Target, a bacterial DUF4942 domain-containing protein: MDEFLADSLRKMNAETGLLSVLSEQFRNSLDNNFHLFDKHAFRKHEPRQEGRNVLNASLWDIMSTGLSQYPRQLVEERSAEVRKGFYKLLEDEEFVHSITYSSNSVKQVRCRFTKAKAMFEEVFDAYPA

Starting design, a 63-residue minibinder: MELKELLEEAIETFEPQVAYLEKEIERKSKGDGDDEDLELSKSYLKHYKQIIKELKAFLKELN

Here is the predicted structure of the unmutated complex.
Amino acid sequence: MDEFLADSLRKMNAETGLLSVLSEQFRNSLDNNFHLFDKHAFRKHEPRQEGRNVLNASLWDIMSTGLSQYPRQLVEERSAEVRKGFYKLLEDEEFVHSITYSSNSVKQVRCRFTKAKAMFEEVFDAYPA
Amino acid sequence: MELKELLEEAIETFEPQVAYLEKEIERKSKGDGDDEDLELSKSYLKHYKQIIKELKAFLKELN
């Protein structure tokens, strides 16, 4: 009885701690994306585009995940490279297809995450945290 | 554009995605579909529900 209650409290504390860490990473990712793209964050767009397109959930997923891992100062230092890599992804027809439909098929998910991961690794892996 | 506006638009984007995923999971559960594809949909449903929770919490902090 005491062991069951103590175990349940440890689980709740671990989950609370996990949620706090996720919240900080989540907010850091939003800040990084806003710094890079401002009103165009999480939207398909061209460089120097004036109007704001619709928010894209699949693009949110890969960009929020990718930029959650890097401190703001590193993102600022490499911002030109990140923007260049992002716009290159939007020129890749296979990548654009993988984020244009709201399907969560294994093929489309693998495609967009694989290509986005490759871009982030190219930009950031030479700079340890 | 304001961060508050982005959070509001994100909630409006993700809530229909949750509804879509619920339908997809039911459809995939009734077929002889790929278990990996079904589990991915379930993971995304859980993930997007958590994103909505985080967005609402963050929006609340921005008053």

The binder laid two helices across a mostly helical site. Its first helix covered the target's Phe34, Ala57 and Trp60, beside Arg43 and Arg52. Its second ran from the target's Val106 and Val109 past Asp61 to Phe26 and Arg27. All structures and binding effects described here were computed, and none was measured. Each step was compared with the parent, the best design up to that point.

## Step 1: Q50R

Q50R was predicted to leave binding about the same. In the second helix, Gln50 had only grazed the target's Leu19, whereas arginine lay against Leu19 and Leu22. Elsewhere, the binder's Glu5 lost its salt bridge to target Arg52. The swap was not kept.

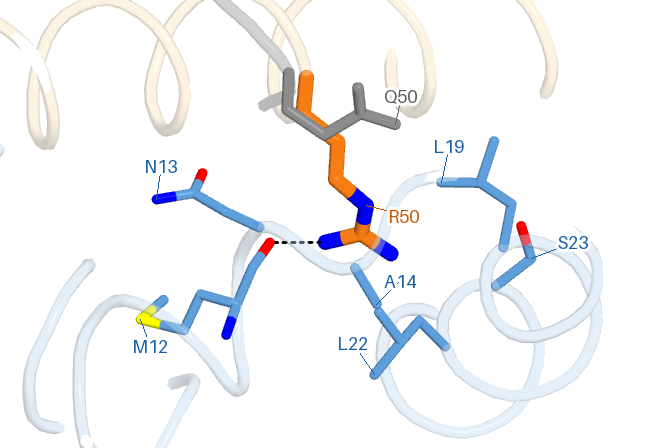
Q50R near target Leu19 and Leu22, with the old side chain in gray, the new one in orange and target residues in blue. Dashes in these pictures mark polar contacts in a single prediction; only those that persist from model to model count as bonds in the text.

## Step 2: Y44L/F58Y

With Y44L/F58Y, the modelled interface neither improved nor deteriorated, and the parent stayed. Both positions lay in the second helix. Leu44 kept tyrosine's contact with target Asn104 but lost Val109. Tyr58 still rested on target Arg27 and traded Leu30 packing for a hydrogen bond to Asp31. A neutral pair like this could have hidden opposing effects.

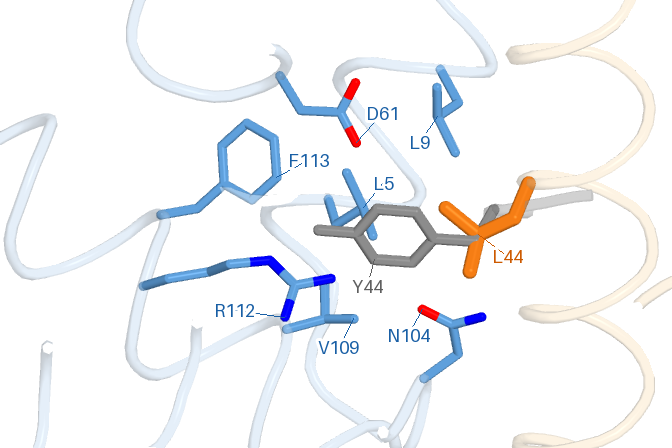
Y44L with target Asn104, Val109 and Arg112.

## Step 3: F58E

F58E made no appreciable difference to predicted binding and was dropped. Phenylalanine had packed against the target's Arg27 and Leu30, while glutamate touched Phe26 and formed a salt bridge with Arg27. The charge pairing may have made up for the missing ring.

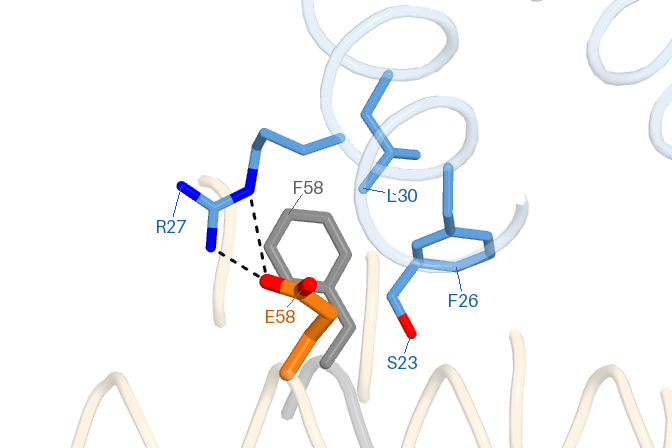
F58E with target Phe26, Arg27 and Leu30.

## Step 4: E5D/T13Q

Predicted stability held steady under E5D/T13Q, so neither swap was retained. In the first helix, the shorter Asp5 lacked glutamate's salt bridge to target Arg52. Gln13 kept threonine's contact with target Leu55 but not Ala57. Both lost contacts appeared dispensable, although new packing between binder Ile51 and target Trp60 may have compensated.

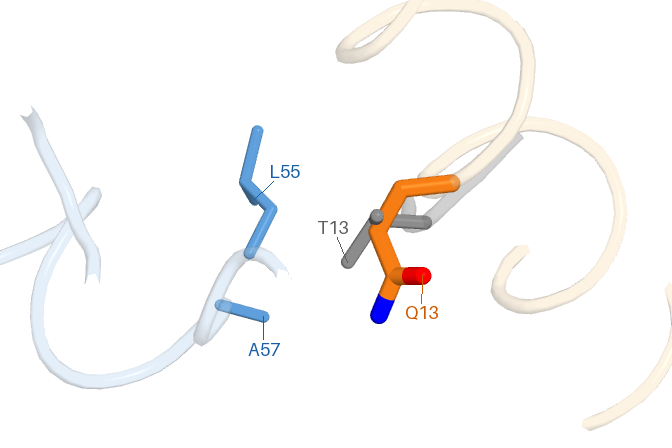
T13Q beside target Leu55 and Ala57.

## Step 5: E36M

E36M was predicted to bind about as well as the parent and was set aside. Glu36, early in the second helix, had leaned on the target's Val106, which methionine hardly reached. A more hydrophobic side chain offered little without a surface to bury itself against.

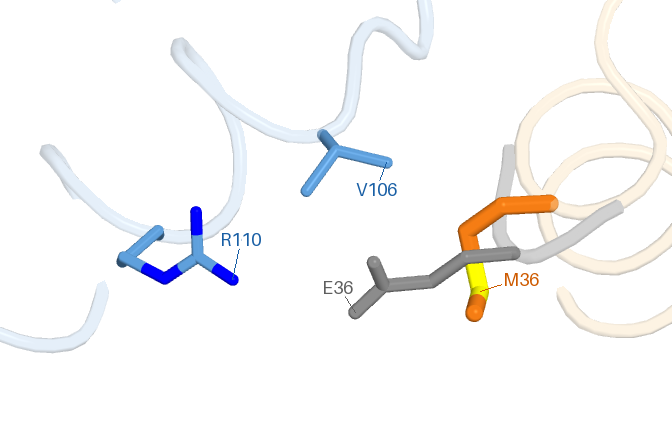
E36M near target Val106 and Arg110.

## Step 6: F14H/E36W

The modelled interface was no better or worse with F14H/E36W, and the parent remained. In the first helix, His14 preserved phenylalanine's contact with target Trp60 but lost Ala57. Trp36 retained target Val106 and extended to Met1 and Leu5. Any benefit from the larger ring could not be separated from the swap at position 14.

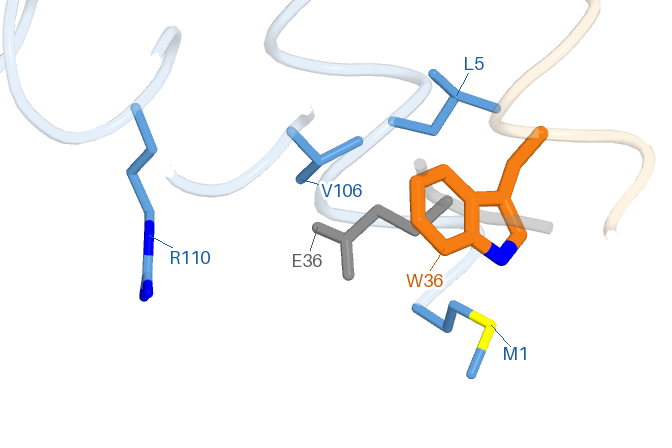
E36W with target Met1, Leu5 and Val106.

## Step 7: L3K/L6N

L3K/L6N left the predicted stability of the complex essentially unchanged and was not adopted. Leu3, early in the first helix, had lacked a steady partner, but lysine touched target Phe34 and formed a salt bridge with Asp31. Leu6 had nestled among target Phe34, Phe42 and Trp60. Asparagine kept only Phe34 and added a hydrogen bond to Arg43. New polar interactions perhaps balanced the lost hydrophobic packing.

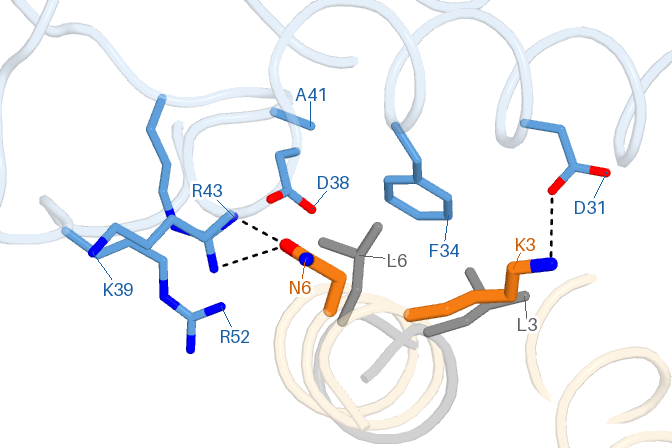
L3K/L6N with target Asp31, Phe34 and Arg43.

## Step 8: E9I/Y48F

E9I/Y48F was predicted to bind far worse and was rejected. No reliable bound arrangement emerged, so the new contacts were unknown. In the parent's first helix, Glu9 had formed salt bridges with target Arg43 and Arg52, while Tyr48, in the second, had only brushed Ala57 and Asp61. Removing the charge was a plausible cause, but the tyrosine hydroxyl disappeared at the same time.

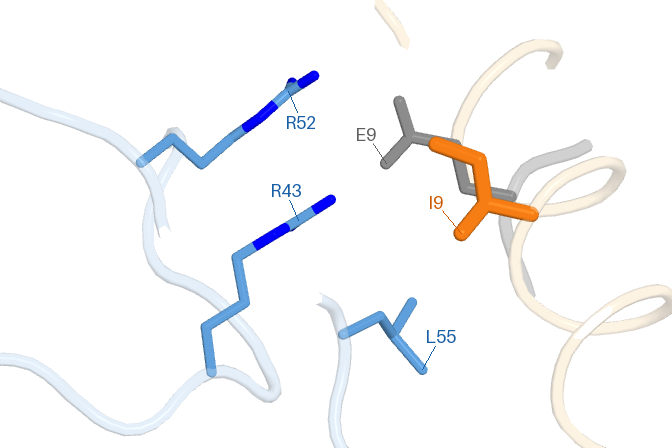
E9I with target Arg43, Arg52 and Leu55.

## Step 9: F58Y

F58Y was predicted to stabilize the complex, and this design became the parent. The ring stayed against target Arg27 and gave up Leu30, while its added hydroxyl hydrogen-bonded to Asp31. Binder Gln50 also gained packing on target Leu19. Tyrosine seemed to suit a patch offering both an arginine to lie against and a carboxylate to bond with. In hindsight, Y44L had probably cancelled this benefit in step 2.

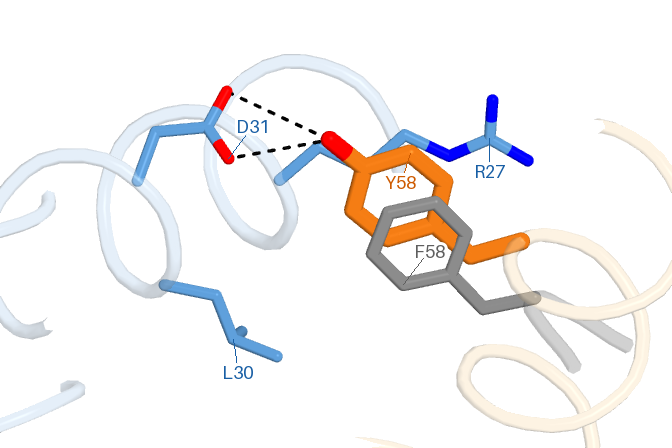
F58Y with target Arg27, Leu30 and Asp31.

## Step 10: E9T/Y58E

The modelled interface deteriorated sharply with E9T/Y58E, and the pair was discarded. Thr9 touched target Leu55 but had none of glutamate's bridges to Arg43 and Arg52. Glu58 touched target Phe26 and paired with Arg27, sacrificing the Asp31 hydrogen bond, while binder Glu61 lost its own bridge to Arg27. Glutamate at 58 had been tolerated in step 3, and step 8 had also removed Glu9, so suspicion fell mainly on position 9, though it was never changed alone.

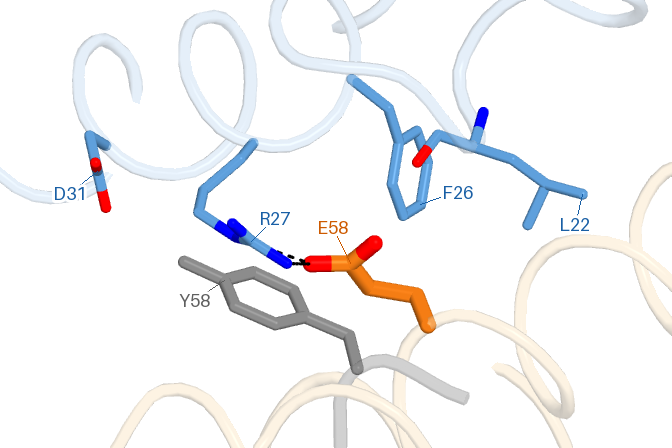
Y58E with target Phe26, Arg27 and Asp31.

## Step 11: E36K

For E36K, predicted binding stayed level, and the parent was retained. Lysine left the target's Val106 and formed a salt bridge with Asp2. Even reversing the charge had little effect, suggesting that this edge position contributed little.

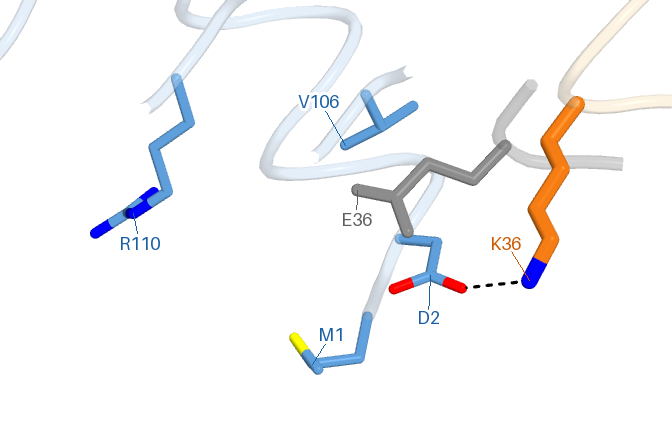
E36K with target Asp2 and Val106.

## Step 12: M1F/Q17E

M1F/Q17E was predicted to bind better, and both swaps were carried forward. At the binder's N-terminus, Met1 had touched target Lys39 and Arg52 in the parent's model, and phenylalanine added Phe34. Glu17, in the first helix, lost glutamine's contact with target Ala57. Binder Leu3 and Ile51 also settled against target Phe34 and Trp60, respectively. Aromatic packing offered a reasonable explanation, but neither swap was tested separately.

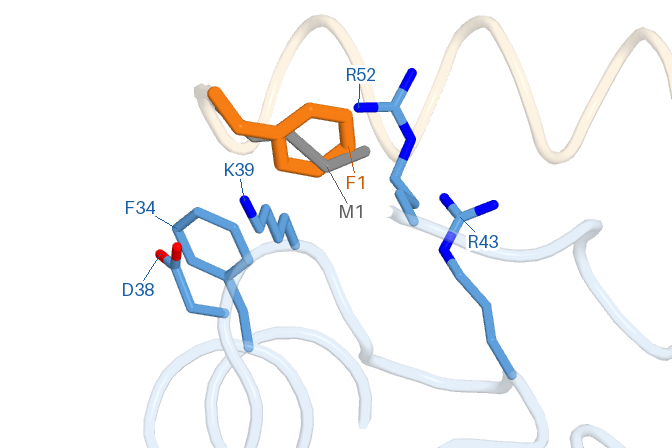
M1F with target Phe34, Lys39 and Arg52.

## Step 13: H47N

With H47N the modelled interface improved, giving a new parent. Midway along the second helix, His47 had by now been modelled against target Met12, hydrogen-bonding to its backbone. Asparagine kept the Met12 packing, added Asn13 and hydrogen-bonded to Thr16 instead. The compact amide, able to both donate and accept hydrogen bonds, probably fitted this partly polar surface more comfortably than the ring.

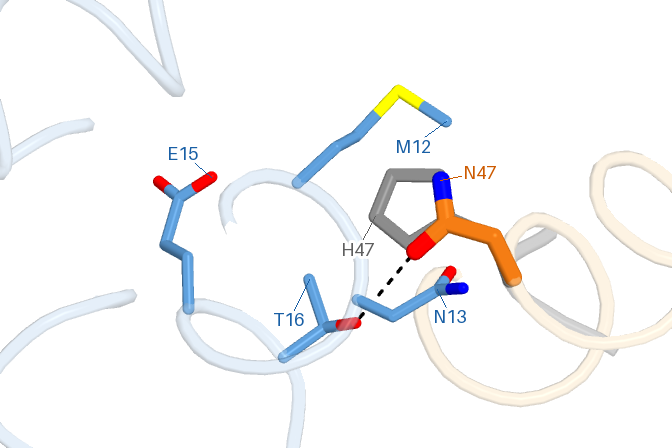
H47N with target Met12, Asn13 and Thr16.

## Step 14: S41N

S41N was predicted neither to stabilize nor to destabilize the complex and was not kept. Ser41, in the second helix, had made no consistent target contact, whereas asparagine hydrogen-bonded to the backbone of target Asn104. Such a bond may merely have replaced one to water.

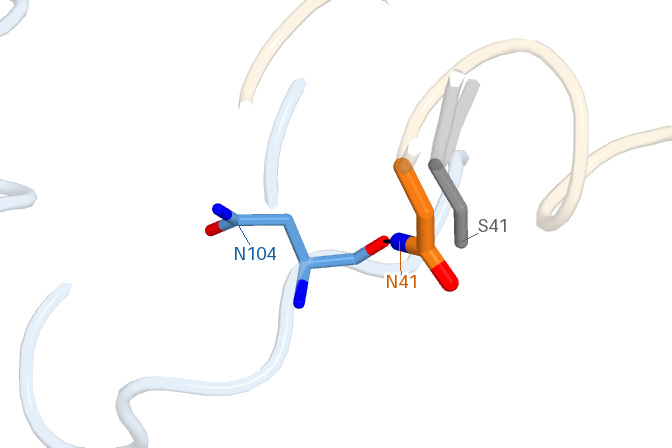
S41N beside target Asn104.

## Step 15: Q50V

Q50V was predicted to bind worse and was rejected. In this parent, Gln50 lay against target Thr16 and hydrogen-bonded to its backbone. Valine could not make that bond and only skimmed Asn13. Since arginine had been tolerated in step 1, the position seemed to favor a long side chain with a polar tip.

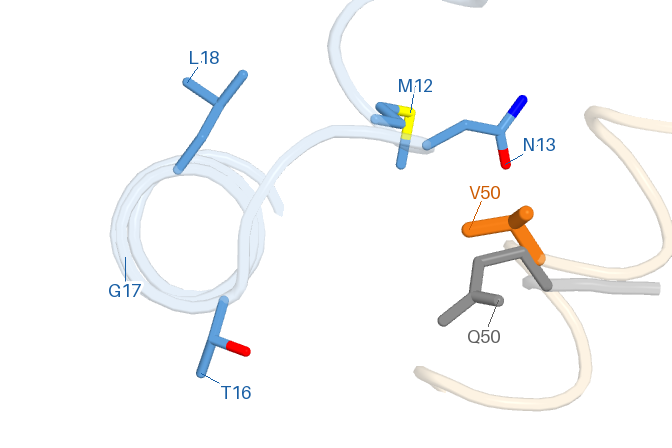
Q50V with target Asn13 and Thr16.

## Step 16: E61D

The modelled interface was about equally good with E61D, so the parent stood. Near the end of the second helix, aspartate preserved glutamate's salt bridge to target Arg27. That flexible arginine could apparently accommodate either length of acid.

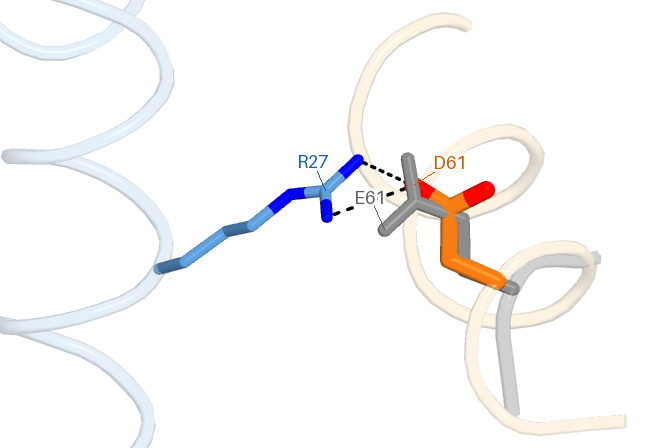
E61D beside target Arg27.

## Step 17: S43V/Y44I

S43V/Y44I was predicted to destabilize the complex and was dropped. Valine at 43, in the second helix, lost serine's hydrogen bond to target Asn13. Tyr44 had packed among target Leu9, Met12, Asp61, Asn104 and Val109, hydrogen-bonding to Asp61 and Arg112, but isoleucine retained only Asn104. This echoed the suspected cost of Y44L, although Val43 may have shared the blame. Both new residues were also beta-branched, which tends to disfavor helices.

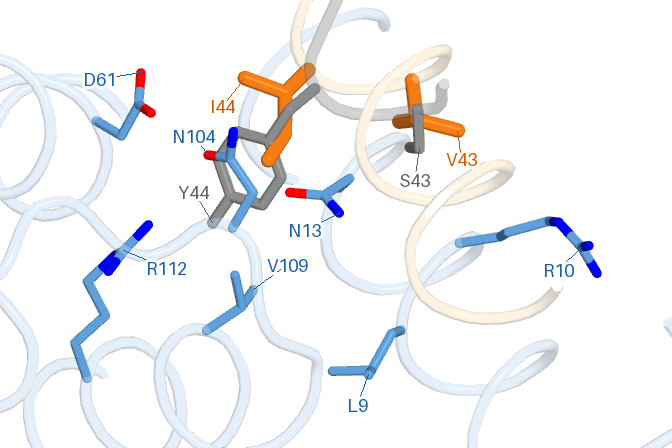
S43V/Y44I with target Asn13, Asp61, Asn104 and Arg112.

## Step 18: L55A

The modelled interface deteriorated with L55A, and the parent was kept. From the second helix, Leu55 had packed against target Phe26 and Trp60, while alanine scarcely reached Phe26. Binder Ile51 also lost target Phe26, Leu6 lost Phe34, and Tyr48 lost a hydrogen bond to Asp61. Removing this hydrophobic bulk seemed to loosen the surrounding interface.

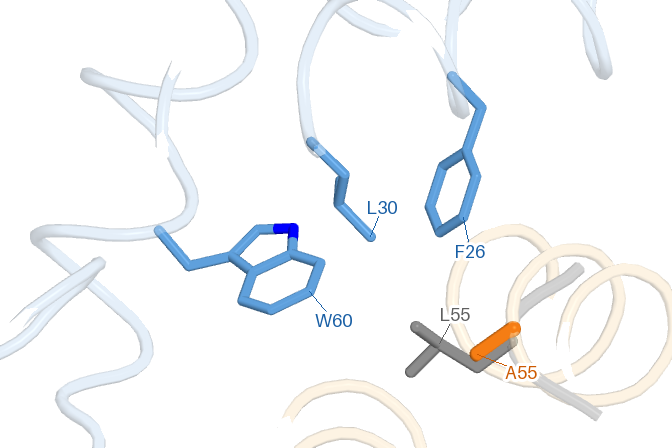
L55A with target Phe26, Leu30 and Trp60.

## The resulting design

The best design overall, from step 13, was: FELKELLEEAIETFEPEVAYLEKEIERKSKGDGDDEDLELSKSYLKNYKQIIKELKAYLKELN

It carried M1F/Q17E/H47N/F58Y and was predicted to bind far better than the starting design, with a confidently modelled interface.

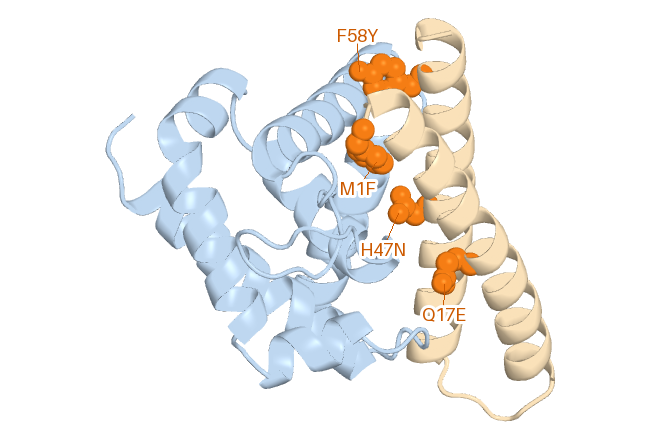
The whole final complex, with the target in pale blue, the binder in pale orange and side chains that differ from the start as orange spheres.

The predictions favored a hydrophobic center, with binder Leu55, Ile51 and Phe14 covering the target's Phe26 and Trp60 between them. They also favored an acid at binder position 9, facing target Arg43 and Arg52, since both designs lacking it fared far worse, albeit with other swaps present. Phe1 against target Phe34 belonged to a beneficial pair.

Along the binder's second helix, the models preferred side chains that both packed and hydrogen-bonded: Tyr58 at target Arg27 and Asp31, Asn47 and Gln50 at target Thr16, and probably Tyr44 at target Asp61 and Arg112. Binder positions 36 and 41 were indifferent to the swaps tried, and either acid served at 61. The predictions argued against shrinking Leu55, removing the charge of Glu9, or putting short aliphatic side chains in place of Gln50 or the Ser43 and Tyr44 pair.